A phenylalanine at the end of a loop rich in serines and basic residues marked our site on an HP0495 family protein from Helicobacter. Beside it, strands offered both hydrophobic and charged side chains.

The target sequence was: MRHIEGKPNIIYPCKWEFRIIGESQERLTTIIQELVQKPYNLIIKNHSSKGRFISMHLDVEVIDETERNSIYSALSSHPEVKMVL

The starting minibinder was: GMEDFKEFLEVVLNILEDDVVKSISQVFKIFKSTIEFSNEVAGDIFGDEADLVFKKMRITQEVLSNSDNFEVLKKALKQFIKWLIEQLEKKLNQ

Structure prediction before any mutation:
């Protein structure tokens, strides 16, 4: 799989945006609250036509790449989280 | 099944249209997730058209592998997702 140009040159701390897909707003909200131990902003962005899947937008300040990757890994490894970007 | 896959793709298409995807790496993650979901359901969903769907997947993957232009890659993925939704809608309406 090809990577474009490598990673951008990110200056920390910065606001990071995660987009998360799951099946339940209530469950995703609870999962994020449990996994993210600092202030964040969380909103629903969209849902499928019959509501079987939803996406949420998580904004959180990250102090370095390690914290960013830790949040990503925690979310993406959760069985009720279908996809994290 | 078919409905679940279509519903997943609807959310994916919205993400692609919502200007949230900012890197080629994210485009590839979405494509990979789409293929994995498709593999969970593909044989039963598409029946006679399974070969056509797999051919379309390979063409899309070839475009993704041969371009360094982010907008071209994102457009190719969006077109593939839209096409998949259309095929699923046809099957669901039969």
């Amino acid at each position: 799989m090809r990577h474009i140009e490598g990673k951008p040159n990110i200056i920390y701390p910065c606001k990071w945006e995660f987009r998360i897909i799951g099946e339940s707003q209530e469950r995703l909200t609870t999962i994020i609250q449990e996994l993210v131990q600092k202030p964040y902003n969380l909103i629903i962005k969209n849902h499928s036509s019959k509501g079987r899947f939803i996406s949420m937008h998580l904004d959180v300040e990250v102090i370095d790449e390690t914290e960013r990757n830790s949040i990503y890994s925690a979310l993406s490894s959760h069985p009720e989280v279908k996809m994290v970007l | 099944g078919m409905e679940d896959f279509k519903e997943f793709l609807e959310v994916v298409l919205n993400i692609l249209e919502d200007d949230v995807v900012k890197s080629i790496s994210q485009v590839f993650k979405i494509f990979k997730s789409t293929i994995e979901f498709s593999n969970e359901v593909a044989g039963d969903i598409f029946g006679d058209e399974a070969d056509l769907v797999f051919k379309k997947m390979r063409i899309t993957q070839e475009v993704l592998s041969n371009s360094d232009n982010f907008e071209v890659l994102k457009k190719a993925l969006k077109q593939f997702i839209k096409w998949l939704i259309e095929q699923l809608e046809k099957k669901l309406n039969q």

Nothing here was measured: the structures were predictions, and every binding outcome was inferred from them. The binder's first helix ran past that phenylalanine, the target's Phe53, and its second covered the target's Met83 and Leu85.

In this binder, changing glutamate 3 to isoleucine sharply reduced predicted binding. On the first helix, Glu3 had formed a salt bridge with the target's Lys50, which isoleucine cannot do. The mutant could not be placed reliably, so the cause remained uncertain.

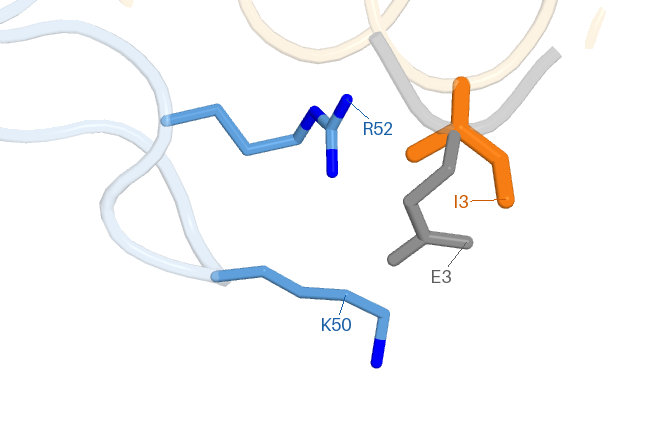
Glutamate 3 to isoleucine near target Lys50 and Arg52, with the old side chain gray, the new one orange and target residues blue. Here and below, any dashes link polar atoms that lie close in one sampled model; the text counts only contacts that most of the models share.

Due to two mutations, aspartate 4 to glutamine and phenylalanine 37 to glutamine, the modelled interaction was undermined. Gln4 rested against the target's Arg52 without the former salt bridge, and Gln37, on the second helix, gave up the packing against target Phe53. Either loss could have mattered.

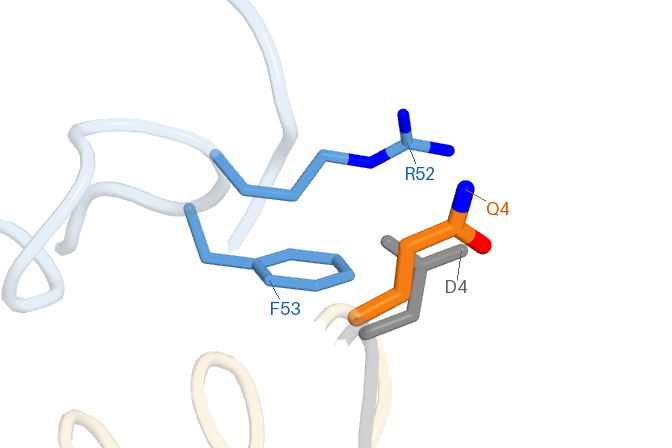
Aspartate 4 to glutamine, with target Arg52 and Phe53.

Against the running best, changing glycine 1 to aspartate, asparagine 14 to glutamine and aspartate 18 to asparagine greatly lowered predicted affinity. No dependable complex emerged. Gly1 had lacked a steady partner, whereas Asn14 had hydrogen-bonded to target Asn46 and Asp18 had paired with target Arg19.

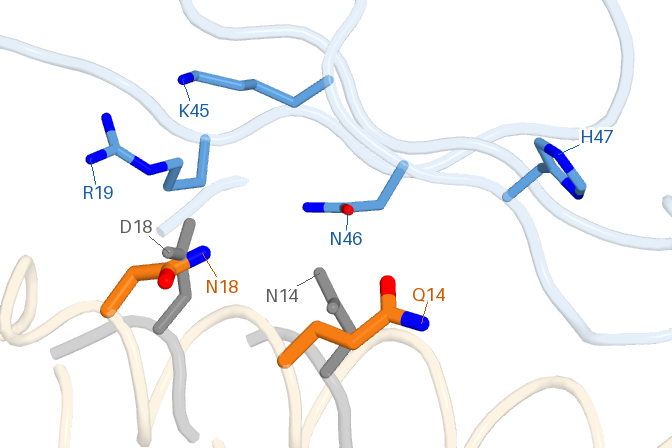
Asparagine 14 to glutamine and aspartate 18 to asparagine, near target Arg19 and Asn46.

The mutant with glutamate 3 to tryptophan and serine 65 to glutamine was predicted to bind about as strongly as the running best. Trp3 still lay against target Lys50, suggesting that the salt bridge was dispensable here. On the third helix, Gln65 kept the backbone hydrogen bond to target Arg2. Neither mutation was retained.

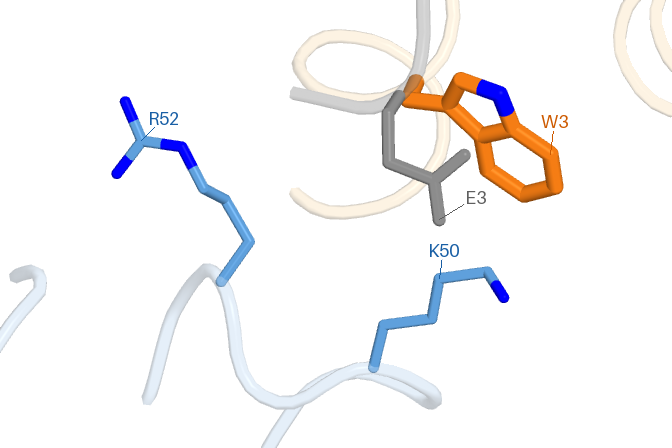
Glutamate 3 to tryptophan, with target Lys50 and Arg52.

Changing valine 11 to alanine severely reduced computed binding and left the binder's position unresolved. Val11 had nestled among the target's Ile21, His47, Ser48, Phe53 and Ser55, a space that alanine's lone methyl group probably could not fill.

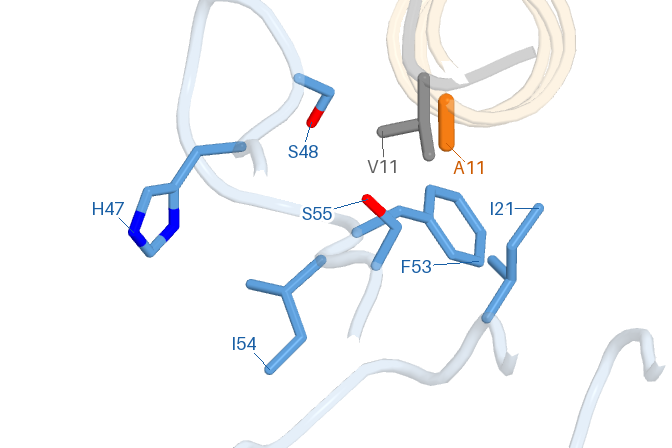
Valine 11 to alanine, among target Ile21, His47, Ser48, Phe53 and Ser55.

With glutamate 10 to tyrosine and phenylalanine 28 to serine, the predicted interaction was badly undermined. Glu10 had hydrogen-bonded to the backbone and side chain of target Ser49, while Phe28 had leaned on target Met1. Without a trustworthy structure, what the replacements did was unclear.

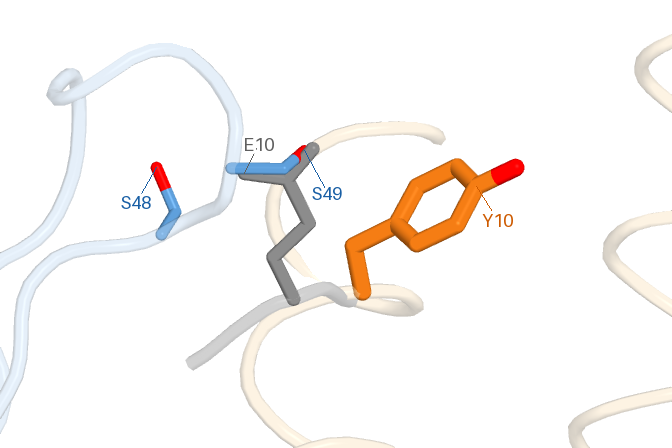
Glutamate 10 to tyrosine, with target Ser48 and Ser49.

Relative to the running best, valine 20 to glutamine raised predicted affinity. In the loop after the first helix, valine had simply touched target Arg19. Glutamine made a backbone hydrogen bond there, and also packed against and hydrogen-bonded to target His57. A longer, polar side chain apparently suited this polar stretch of strands, and the mutation was carried forward.

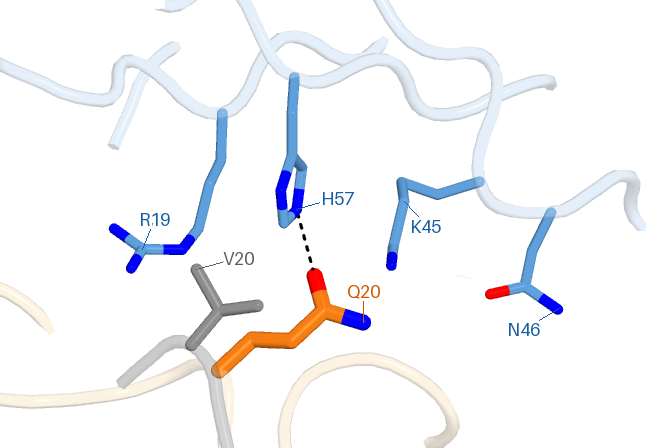
Valine 20 to glutamine, with target Arg19, Lys45, Asn46 and His57.

The aspartate 18 to lysine mutant was expected to bind less strongly than the new running best. Asp18 by now had no steady target contact, and lysine found none either, so the contacts did not explain the decline.

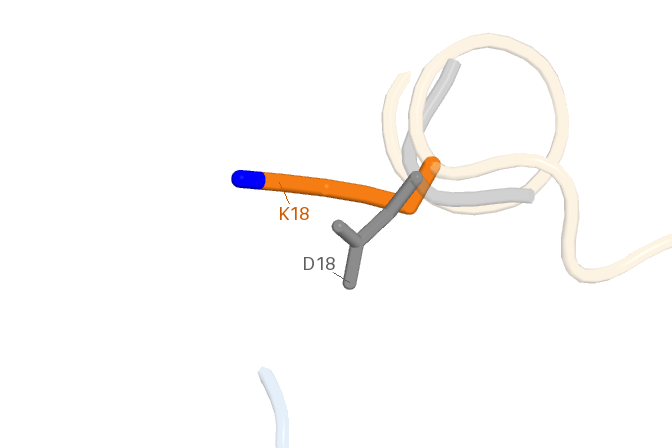
Aspartate 18 to lysine, with no target residue near enough to draw.

In this binder, glutamate 3 to aspartate hardly altered modelled binding. The shorter acid lost the salt bridge to target Lys50 but preserved one that Glu3 had by now formed with target Arg52, which seemed to suffice. Glutamate stayed.

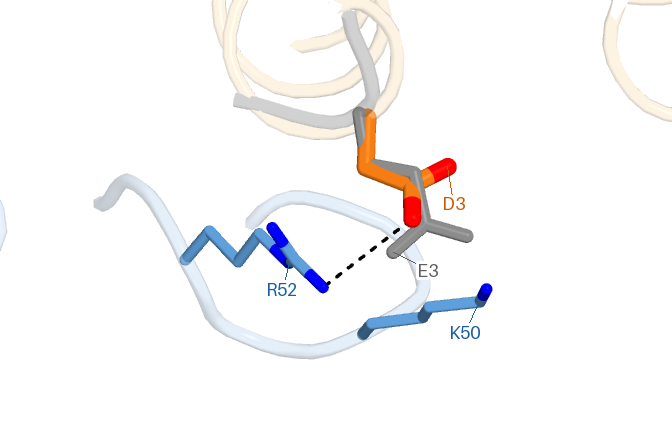
Glutamate 3 to aspartate, with target Lys50 and Arg52.

Owing to glutamate 3 to arginine, asparagine 14 to serine and glutamine 20 to leucine, the computed interaction was greatly weakened, and no convincing arrangement appeared. Arginine would have faced like charges on target Lys50 and Arg52, serine might have fallen short of target Asn46, and leucine's side chain could not hydrogen-bond to target His57. Any of these might have contributed.

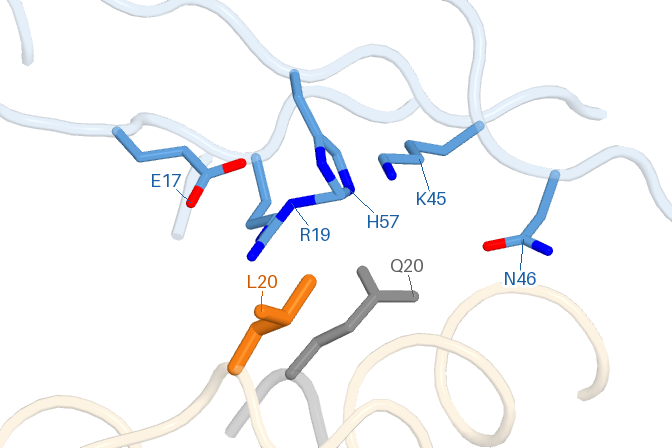
Glutamine 20 to leucine, near target Arg19, Asn46 and His57.

Compared with the running best, glutamate 7 to aspartate, glutamate 10 to glutamine and phenylalanine 37 to tyrosine together lowered predicted affinity steeply. Glu7 had hydrogen-bonded along the target loop from Ser48 to Arg52, and Asp7 kept much of that network, though not the bond to Gly51. Gln10 let go of target Ser49, while Tyr37 left target Lys82 and only grazed Phe53.

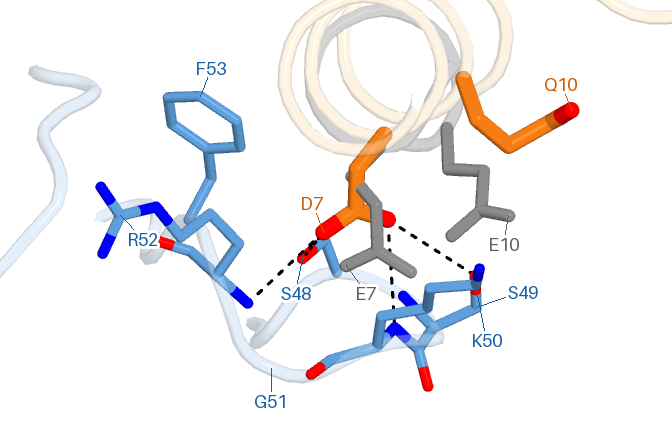
Glutamate 7 to aspartate and glutamate 10 to glutamine, along target Ser48 through Phe53.

The mutant carrying glutamate 3 to leucine and isoleucine 30 to serine was predicted to bind far less strongly than the running best. Leucine could not form the salt bridges to target Lys50 and Arg52. On the second helix, a small, polar serine replaced the isoleucine that had covered target Met83 and Leu85. The mutant found no credible position on the target, and either mutation could have been responsible.

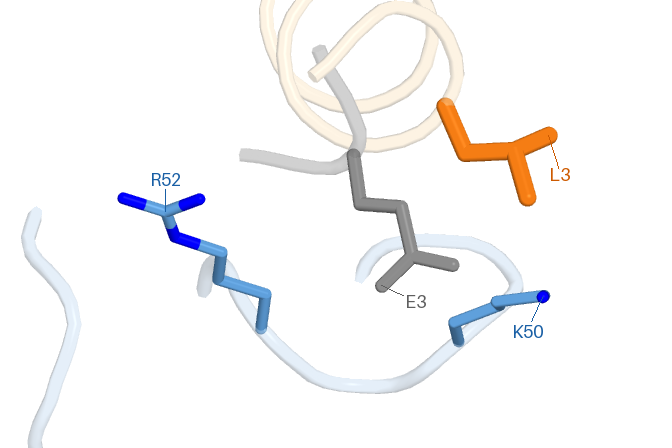
Glutamate 3 to leucine, with target Lys50 and Arg52.

In this binder, glutamate 10 to glutamine on its own greatly reduced predicted binding. The hydrogen bonds to target Ser49 survived, so the local contacts did not account for the drop, although the binder's Glu3 lost its salt bridge to target Arg52. Perhaps the charge mattered, since a carboxylate accepts stronger hydrogen bonds than an amide and complements a basic loop.

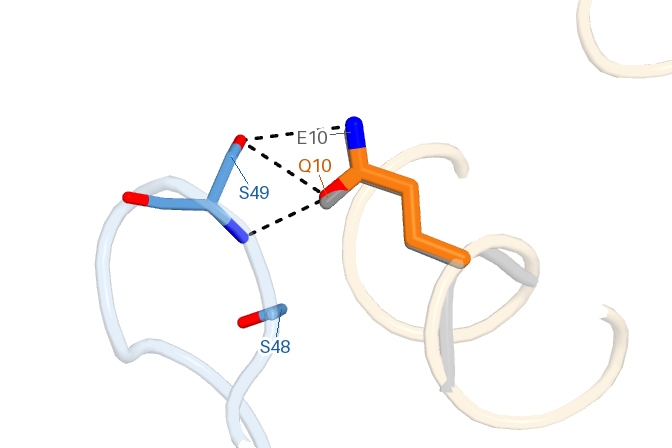
Glutamate 10 to glutamine, with target Ser48 and Ser49.

Due to asparagine 14 to methionine and isoleucine 15 to methionine, the modelled interaction was reinforced. Late in the first helix, Met14 gave up the hydrogen bond to target Asn46 but still rested against it, and the binder's Gln20 now hydrogen-bonded to that asparagine instead. Met15 kept isoleucine's contacts with target Ile21 and Leu85 and also reached Arg19. The long, flexible side chains may have moulded better to the strands, though their shares could not be separated. Both joined the running best.

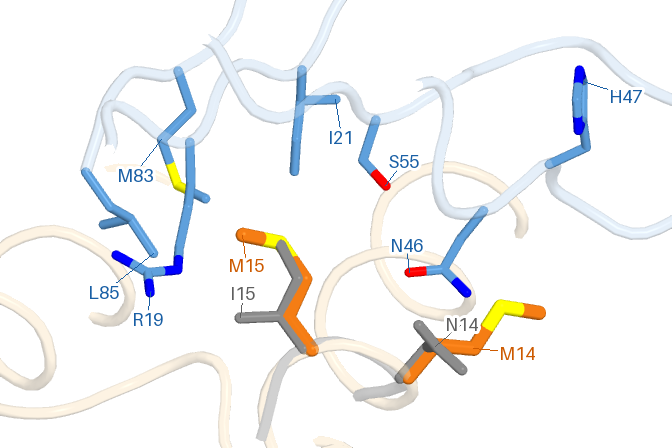
Asparagine 14 to methionine and isoleucine 15 to methionine, with target Arg19, Ile21, Asn46 and Leu85.

With the running best as the baseline, aspartate 18 to lysine, glutamine 26 to aspartate and threonine 60 to isoleucine raised computed affinity. On the second helix, Asp26 stayed against target Leu85 and added a salt bridge to target Arg19. Lys18 hydrogen-bonded to target Asn46, where aspartate had had no steady partner, while the binder's Gln20 lost its hydrogen bond to target His57. Position 60, on the third helix, had no lasting target contact before or after. The new salt bridge was an appealing explanation, particularly as Lys18 alone had been unfavorable in an earlier design, but no mutant isolated it. All three mutations were kept.

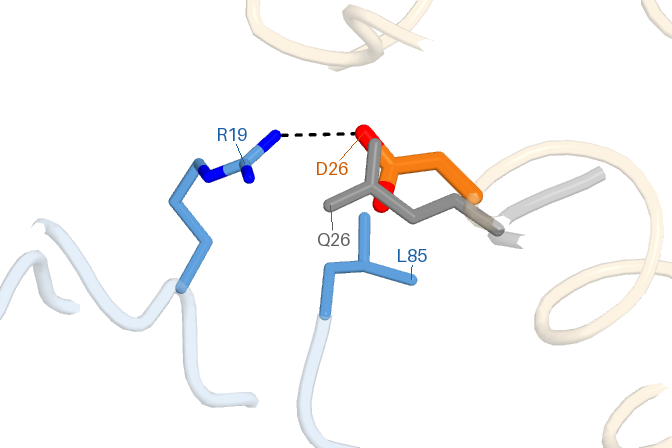
Glutamine 26 to aspartate, with target Arg19 and Leu85.

The isoleucine 45 to valine mutant was expected to bind about as strongly as the running best. Neither side chain engaged the target from this binder loop, so trimming one carbon presumably made little difference to the interface. Isoleucine remained.

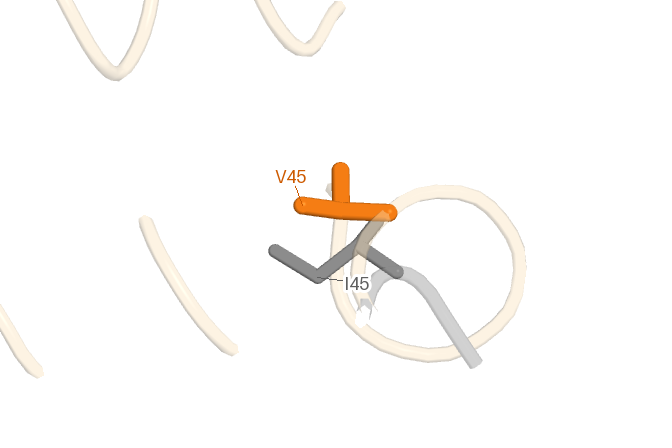
Isoleucine 45 to valine, with no target residue close enough to show.

Changing lysine 22 to arginine left predicted binding essentially unaltered. From the loop between the first two helices, Lys22 had formed a salt bridge with target Glu17 and lain against target Arg19. Arginine kept the bridge but placed its positive charge near that of Arg19, apparently for no net benefit, and it was not adopted.

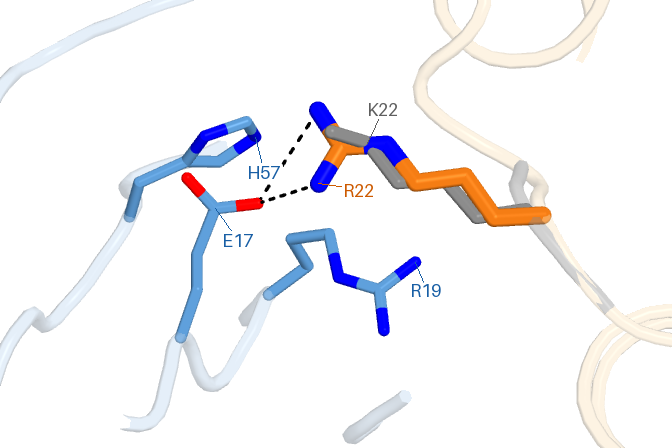
Lysine 22 to arginine, with target Glu17, Arg19 and His57.

As a result of phenylalanine 8 to valine and valine 12 to aspartate, the computed interaction was severely undermined, leaving no reliable complex. From the first helix, Phe8 had spanned the target's Ile21, Phe53, Lys82 and Met83, while Val12 had merely brushed Ile21 and Met83. Losing the ring probably left a gap, and aspartate would have put a charge beside a hydrophobic surface. Either could have been costly.

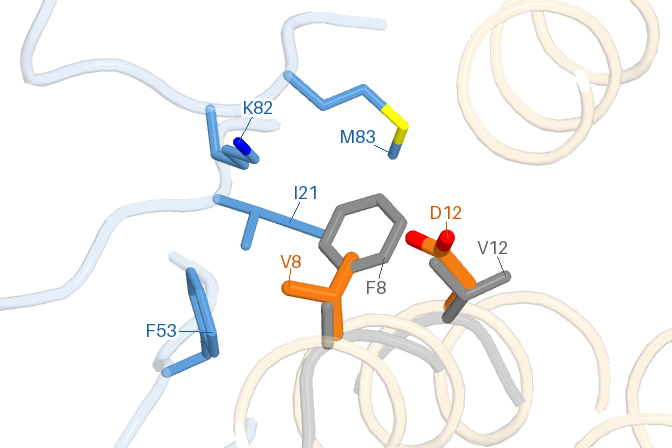
Phenylalanine 8 to valine and valine 12 to aspartate, laid onto the earlier design's pose, with target Ile21, Phe53, Lys82 and Met83.

Set against the running best, leucine 88 to alanine kept predicted affinity near baseline. This position on the fourth helix made no steady target contact with either side chain, which probably explained the tolerance. The mutation was not carried forward.

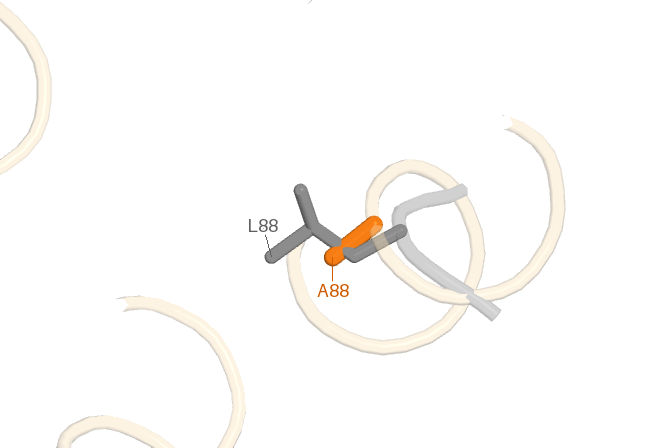
Leucine 88 to alanine, with no target residue within drawing range.

The best design overall was: GMEDFKEFLEVVLMMLEKDQVKSISDVFKIFKSTIEFSNEVAGDIFGDEADLVFKKMRIIQEVLSNSDNFEVLKKALKQFIKWLIEQLEKKLNQ

It combined asparagine 14 to methionine, isoleucine 15 to methionine, aspartate 18 to lysine, valine 20 to glutamine, glutamine 26 to aspartate and threonine 60 to isoleucine. Its interface was modelled with confidence, and it was predicted to bind far better than the starting design.

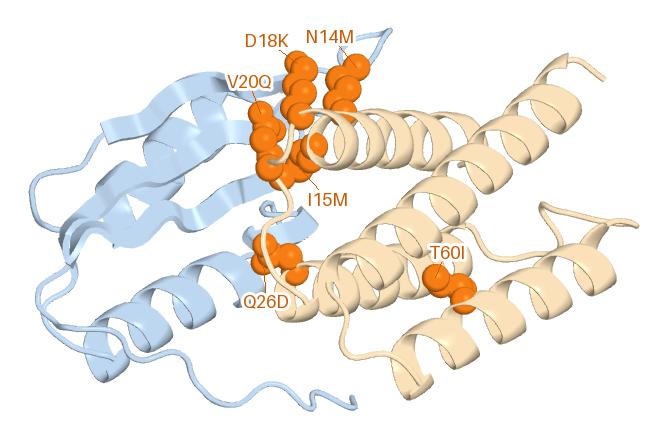
The whole final complex, with the target pale blue, the binder pale orange and the side chains that differ from the start as orange spheres.

Taken together, the predictions favored a binder with a hydrophobic center between two polar regions. In the center, the binder's Phe8, Val11, Met15, Ile30 and Phe37 covered the target's Ile21, Phe53, Met83 and Leu85. On one side, acids at binder positions 3, 4, 7 and 10 met the target loop from Ser48 to Arg52, with position 3 also accepting aspartate or, in a double mutant, tryptophan. On the other side, the favored design used Met14 for packing and Lys18 and Gln20 for hydrogen bonds around target Asn46, with Lys22 opposite target Glu17 and Asp26 opposite target Arg19.

The predictions argued most clearly against shrinking binder Val11, neutralizing Glu10 or putting isoleucine at position 3. With less certainty, because those mutations came in groups, they also discouraged removing the other acids that faced the basic loop, and placing small or polar side chains over the hydrophobic center.